Reshaping a minibinder against RcdA

The target was RcdA, the regulator of CtrA degradation from Alphaproteobacteria.

Target sequence: MITSADTFENGDEKIAAFASSDVFEKLFAVGMDLVEETATYLDGEGRQESKRLEKTTALVYASESMRLTTRLMQTASWLLVQRAVKEGEMSASDARDPKYRMGAKAICAASGNAMSDLPPKLAELLERSQNLYSRIDRLDSAMFTGDNAPATNPVNDHMQRLQAAFGNAFGE

Starting binder: DDDEVDDIFEEFKKEIEDSGDDEFREFMRETTSAIQKLIDIFKTARDSDDDDDDEEEKEIIYKFLRIFQFWKSAFKFIKERQ

Co-folded model of the target and the binder:
Amino acid sequence: MITSADTFENGDEKIAAFASSDVFEKLFAVGMDLVEETATYLDGEGRQESKRLEKTTALVYASESMRLTTRLMQTASWLLVQRAVKEGEMSASDARDPKYRMGAKAICAASGNAMSDLPPKLAELLERSQNLYSRIDRLDSAMFTGDNAPATNPVNDHMQRLQAAFGNAFGE
Amino acid sequence: DDDEVDDIFEEFKKEIEDSGDDEFREFMRETTSAIQKLIDIFKTARDSDDDDDDEEEKEIIYKFLRIFQFWKSAFKFIKERQ
Repeated sequence: MITSADTFENGDEKIAAFASSDVFEKLFAVGMDLVEETATYLDGEGRQESKRLEKTTALVYASESMRLTTRLMQTASWLLVQRAVKEGEMSASDARDPKYRMGAKAICAASGNAMSDLPPKLAELLERSQNLYSRIDRLDSAMFTGDNAPATNPVNDHMQRLQAAFGNAFGE
Repeated sequence: DDDEVDDIFEEFKKEIEDSGDDEFREFMRETTSAIQKLIDIFKTARDSDDDDDDEEEKEIIYKFLRIFQFWKSAFKFIKERQ
């Protein structure tokens, strides 16, 4: 019985190592800053801006702000799970539960809506949220779905992919 | 504060159920799943003895609740235009 159980044990070490890494600490900070900026914007200036928009633009604003919020909820949930693993509140095995995978992929994907008429701050937050969601979705797949074939150097390949996805976090 | 969070969330769910827009309803279904994950994480942290993490996670949930108040207004606006 050579099964996914062996893969999961190796994956548990990878999950725990990531949760304790400097890469995760930086990612967590970026994510929480984005949540705060978004909450402050939508509850403040964004609320007033939306009232001044043309009817059709206001509908796009509402739709895109919901997409932005969905992305942030998915990323915040994911980041908090990894933090719980770091702090020993959740085991790496528990973090594998399908309910903790990145979700809402269709809704969180880039829309075909025109961004040029939206307030600049909303457009900025939309871009940052899409980038962050995409990076975390790739991390989730690499860490939890077993994209790694048992090849000669699967760990190095995964680490290189993770480092490339977070190149800004490493400075180079 | 826990009672306030639960009340806002239940009111939000009720407004989702009342929507006649299938596209909006699908948005809200996926968002509700994400909200449930956050609530589960929040309840797990409250069961721990680590008060510092508990307060930080609670702050994050309240930020999302501020955003939900915006959604409540936006949802009403969208509904009036249909």

All structures and changes in binding were computed, not measured.

1. Lys63Glu with Phe75Leu, both in binder helix 3, was predicted to come out behind the starting design, which remained the parent. Neither version could be placed reliably on the target, so no contacts explained the drop.

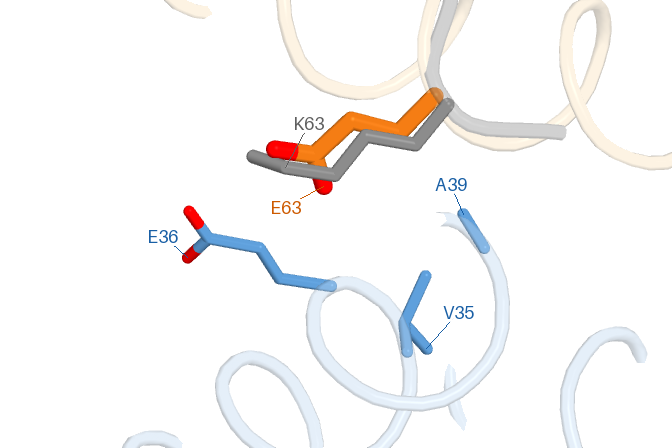
Lys63Glu, with the old side chain gray, the new one orange, and the target's Val35, Glu36 and Ala39 blue. Here and below, any dashes link polar atoms that lie close in one sampled model; a bond that most other predictions lack is treated as absent in the text.

2. With Asp50Tyr in a loop and Phe70Asp, Trp71Tyr and Ile78Trp in helix 3, binding was expected to stay about the same. The binder's placement remained uncertain, and the parent was kept.

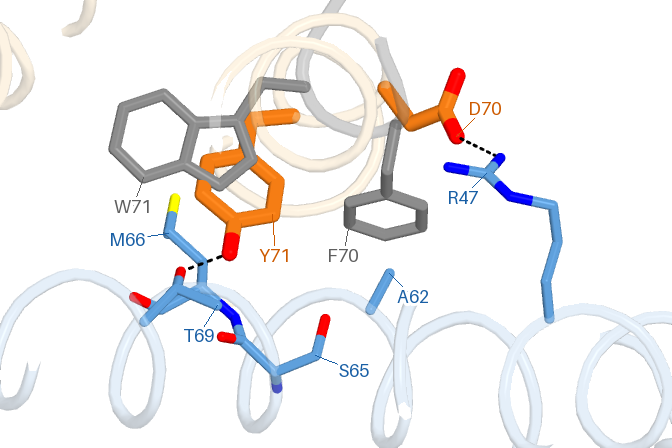
Trp71Tyr and Phe70Asp near the target's Arg47, Ser65 and Met66, with the old binder laid onto the new pose.

3. In silico, Phe27Asn in helix 2 and Phe70Tyr in helix 3 raised affinity, and both were carried forward. A credible pose emerged, with Tyr70 against the target's Leu42 and Asn27 grazing its Ile107. Both replacements added polarity, which may have suited partly exposed sites, but there were no reliable earlier contacts to compare.

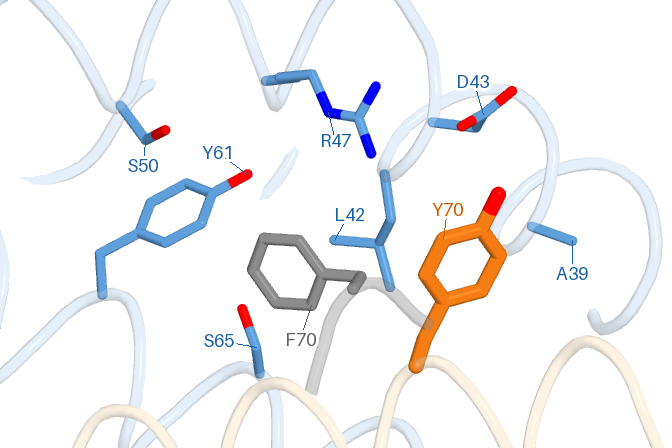
Phe70Tyr with the target's Leu42, Asp43, Tyr61 and Ser65.

4. Phe24Val, Thr31Tyr, Leu38Trp and Ile78Leu seemed to leave predicted affinity where it was, so the parent stood. The smaller Val24 lost the target's Met66, while Tyr31 reached Met66 and Thr70 instead of Met73. Binder residue 38 traded the target's Leu80 for Met73, and residue 78 traded Ala62 and Met66 for Leu59. Packing was apparently just redistributed.

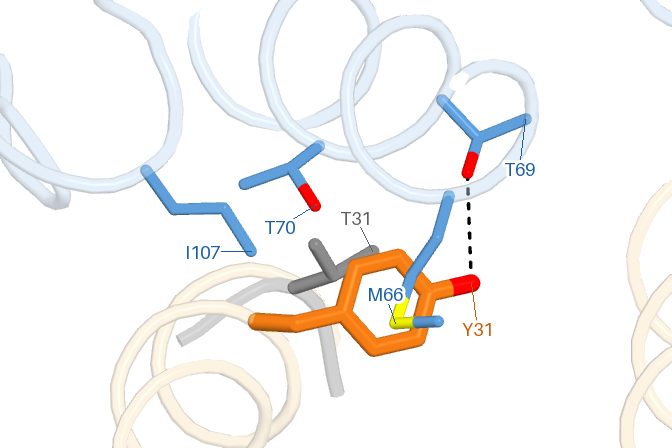
Thr31Tyr near the target's Met66 and Thr70, with the old binder laid onto the new pose.

5. Checked in silico, Glu4Arg, Lys37Ile, Ser48Arg and Phe64Leu looked like an upgrade and gave the next parent. Leu64 kept the target's Met73 and Ala76 and added Val35, perhaps fitting that nonpolar patch better than a flat ring. Arg48 made a new salt bridge to the target's Glu89. Ile37 stayed on the target's Tyr100 but left Lys99, removing a positive charge from beside it. Residue 4, in binder helix 1, had no lasting contact either way.

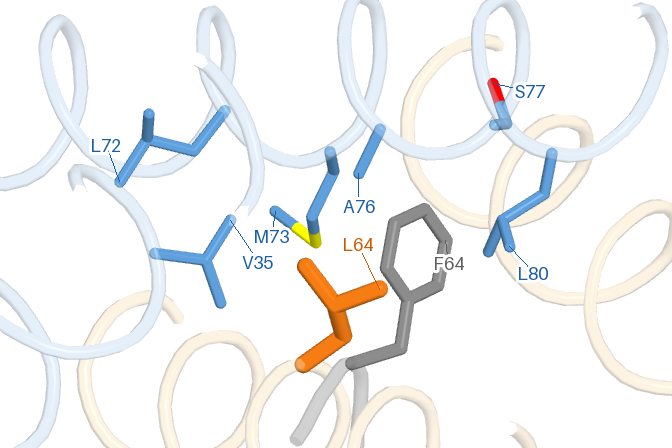
Phe64Leu among the target's Val35, Met73 and Ala76.

6. Leu64Ile, Arg66Gln, Ala74Arg and Ile78Lys were predicted to fall far behind the parent and were discarded. No dependable pose remained. Ala74 and Ile78 had both rested on the target's Ala62, probably a poor place for long, charged side chains, and neutral glutamine could not replace Arg66's salt bridge to the target's Asp43.

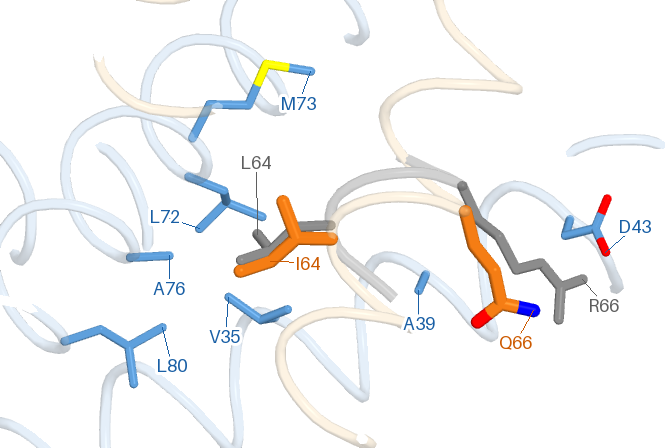
Leu64Ile and Arg66Gln with the target's Val35, Asp43 and Met73.

7. With Leu38Ile and Ala45Arg in helix 2, modelled binding improved, and both were adopted. Ile38 lay against the target's Ser77 and Leu80, as leucine had. Ala45 had only brushed the target's Glu89, whereas Arg45 formed salt bridges with Glu87 and Glu89. That attraction plausibly outweighed repulsion from the target's nearby Arg83.

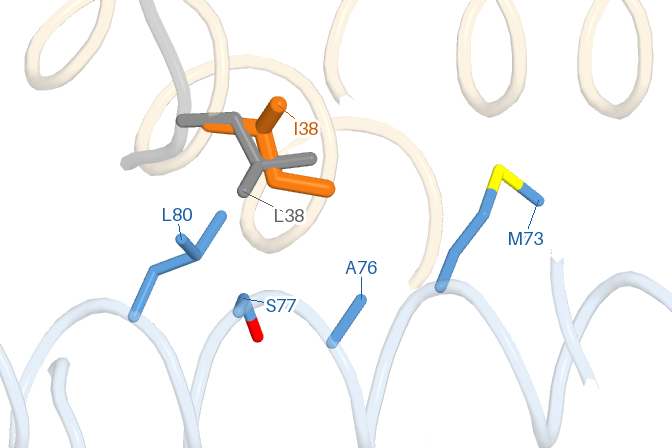
Leu38Ile beside the target's Met73, Ala76, Ser77 and Leu80.

8. In silico, Ile37Leu with Glu57Tyr did not appreciably alter affinity, and neither was kept. Leu37 held the target's Tyr100 and exchanged Ser77 for Val81. Tyr57 gave up a salt bridge to the target's Arg83 to lean on Leu80, possibly an even trade.

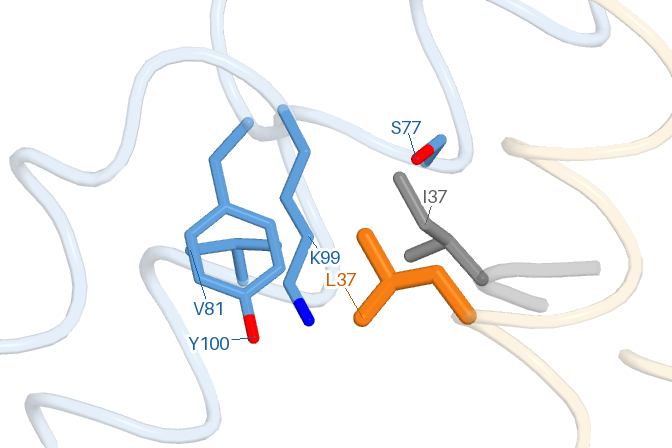
Ile37Leu near the target's Ser77, Val81 and Tyr100.

9. Phe75Tyr and Arg81Tyr appeared to leave computed affinity about level, so the parent stayed. Either ring at binder position 75 met the target's Met66. Tyr81 retained the target's Leu59 and added Lys55, but losses elsewhere, including the binder's Arg48 salt bridge, may have offset this.

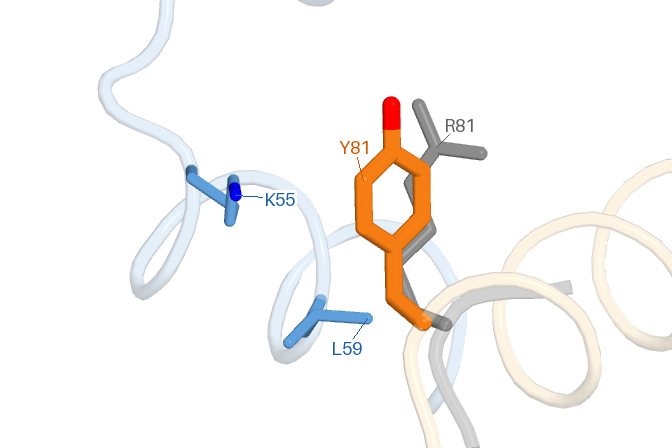
Arg81Tyr with the target's Lys55 and Leu59.

10. Glu30Tyr with Phe75Ser looked like a downgrade in the models and was dropped. Tyr30 kept a backbone hydrogen bond to the target's Gln74 but lost glutamate's bond to the backbone of the target's Ala104. Ser75 still touched the target's Met66, though presumably with much less nonpolar surface than phenylalanine.

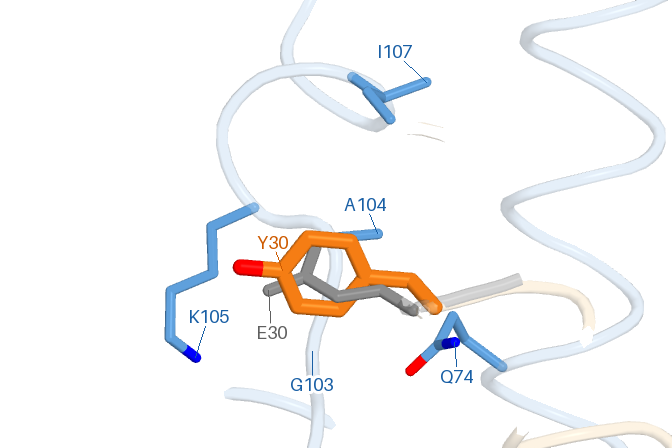
Glu30Tyr beside the target's Gln74, Gly103 and Ala104.

11. Arg45Ala and Ala74Glu were predicted to trail the parent, which was retained. Alanine gave up the salt bridges to the target's Glu87 and Glu89. Glu74 touched the target's Met66 as well as Ala62, but putting a charge against those nonpolar residues probably carried a cost.

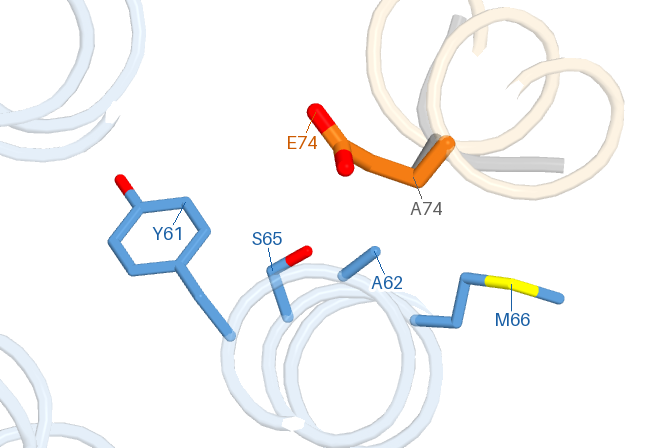
Ala74Glu near the target's Ala62, Ser65 and Met66.

12. With Arg45Asp and Arg81Pro, binding was expected to weaken, and the pair was set aside. Asp45 faced the target's Glu89 with a like charge where arginine had made salt bridges. Pro81 lost contact with the target's Leu59 and may also have frayed the end of binder helix 3.

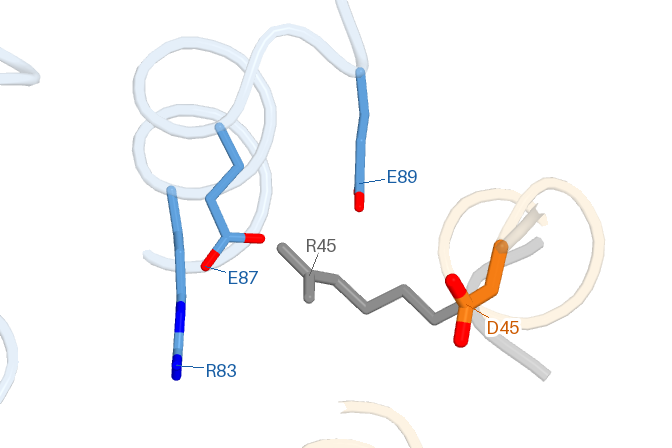
Arg45Asp with the target's Arg83, Glu87 and Glu89.

13. In silico, Leu64Ala, Phe68Tyr, Tyr70Ser and Phe77Leu lowered affinity, leaving the parent in place. Ala64 no longer reached the target's Val35 and Ala76, Tyr68 only skimmed its Met73, and Leu77 lost its Ala58 and Leu59. Ser70 gained a hydrogen bond to the target's Asp43, apparently too little to repay the thinner hydrophobic packing.

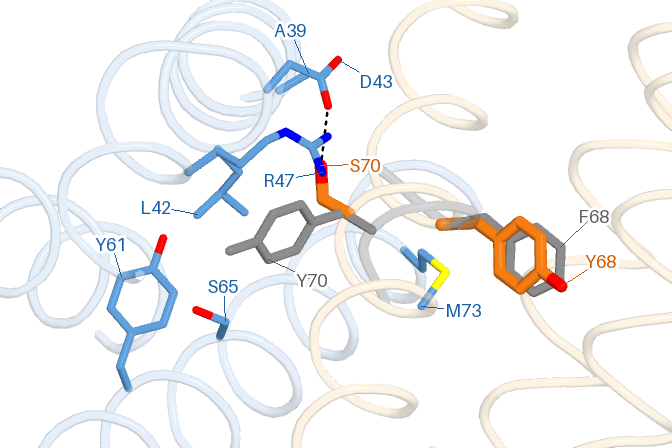
Tyr70Ser and Phe68Tyr with the target's Leu42, Asp43 and Met73.

14. Ile67Ala with Ile78Leu seemed to leave predicted affinity far higher, and this design became the parent. Binder residue 67 moved from the target's Val35, Ala39 and Thr69 to Leu42, and residue 78 from its Ala62 and Ser63 to Ala58 and Leu59. In the shifted pose, the binder's Glu23 formed a salt bridge with the target's Arg67, while Phe24 and Glu26 met the target's Met66 and Ile107, respectively. A smaller residue 67 may have let the helices reseat, although neither replacement was tested alone.

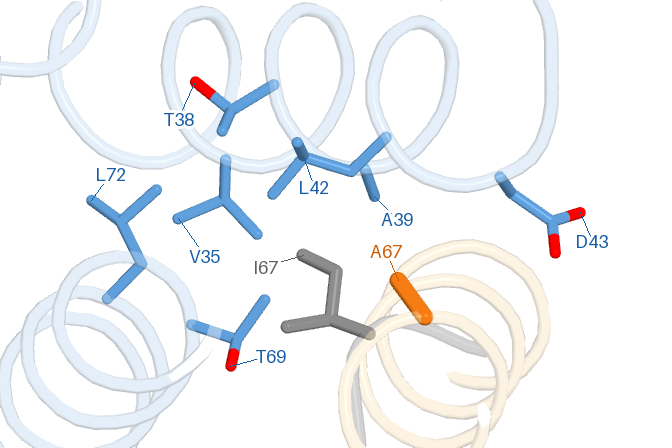
Ile67Ala among the target's Val35, Ala39, Leu42 and Thr69.

15. Checked computationally, Glu30Gly and Arg66Ser looked like a step down and were not kept. Gly30 retained only the backbone hydrogen bond to the target's Gln74, losing the side-chain bond and the contact with Ala104; glycine also tends to destabilize helices. Ser66 lost the salt bridge to the target's Asp43.

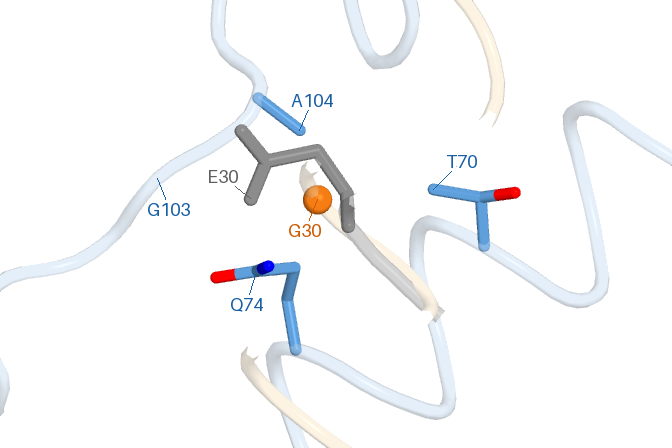
Glu30Gly near the target's Thr70, Gln74 and Ala104.

16. Ile37Glu, Glu57Lys, Phe75Arg and Lys79Tyr were predicted to land far behind the parent and were rejected. Glu37 paired with the target's Lys99, and Lys57 with its Glu87 and Glu89, though the target's Arg83 now faced a like charge. Arg75 lost phenylalanine's packing against the target's Leu59, Ser63 and Met66, Tyr79 made no lasting contact, and the pose shifted. The new salt bridges apparently could not compensate.

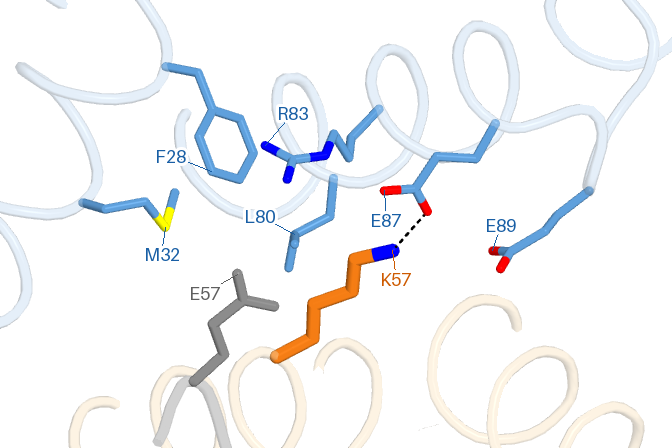
Glu57Lys with the target's Arg83, Glu87 and Glu89.

The best design came from trial 14 and was predicted to bind far better than the start. It carried Glu4Arg, Phe27Asn, Lys37Ile, Leu38Ile, Ala45Arg, Ser48Arg, Phe64Leu, Ile67Ala, Phe70Tyr and Ile78Leu.

Final binder: DDDRVDDIFEEFKKEIEDSGDDEFRENMRETTSAIQIIIDIFKTRRDRDDDDDDEEEKEIIYKLLRAFQYWKSAFKFLKERQ

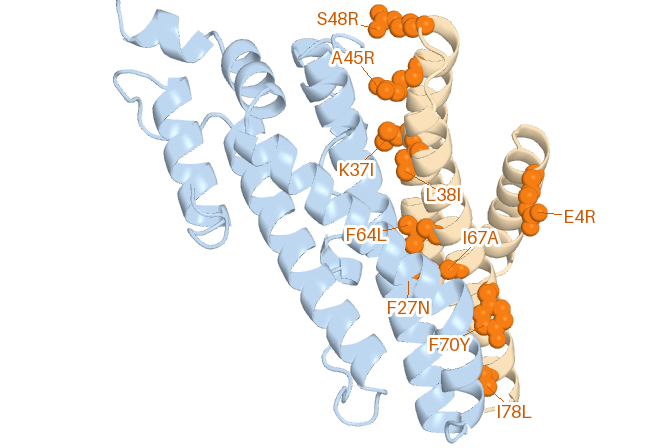
The final complex, with the target pale blue, the binder pale orange, and side chains that differ from the start as orange spheres.

Replacements always came in groups, so each position's preference was inferred. The predictions favored a largely nonpolar face on binder helices 2 and 3. That meant aliphatic residues at 37 and 38 for the target's Tyr100 and Leu80, leucine at 64 for its Leu72 and Met73, and an aromatic at 75 with leucine at 78 around its Leu59. They also favored a small residue at binder position 67, with neighboring Trp71 lying between the target's Leu42 and Tyr61.

Around that face, the predictions favored matched polar groups: arginine at 45 for the target's Glu87 and Glu89, arginine at 66 for its Asp43, glutamate at 30 for its Gln74, and asparagine at 27 for its Thr70. They disfavored designs that removed those arginines or that glutamate, cut binder residues 64 or 75 down to small side chains, or put charges at 74, 75 or 78.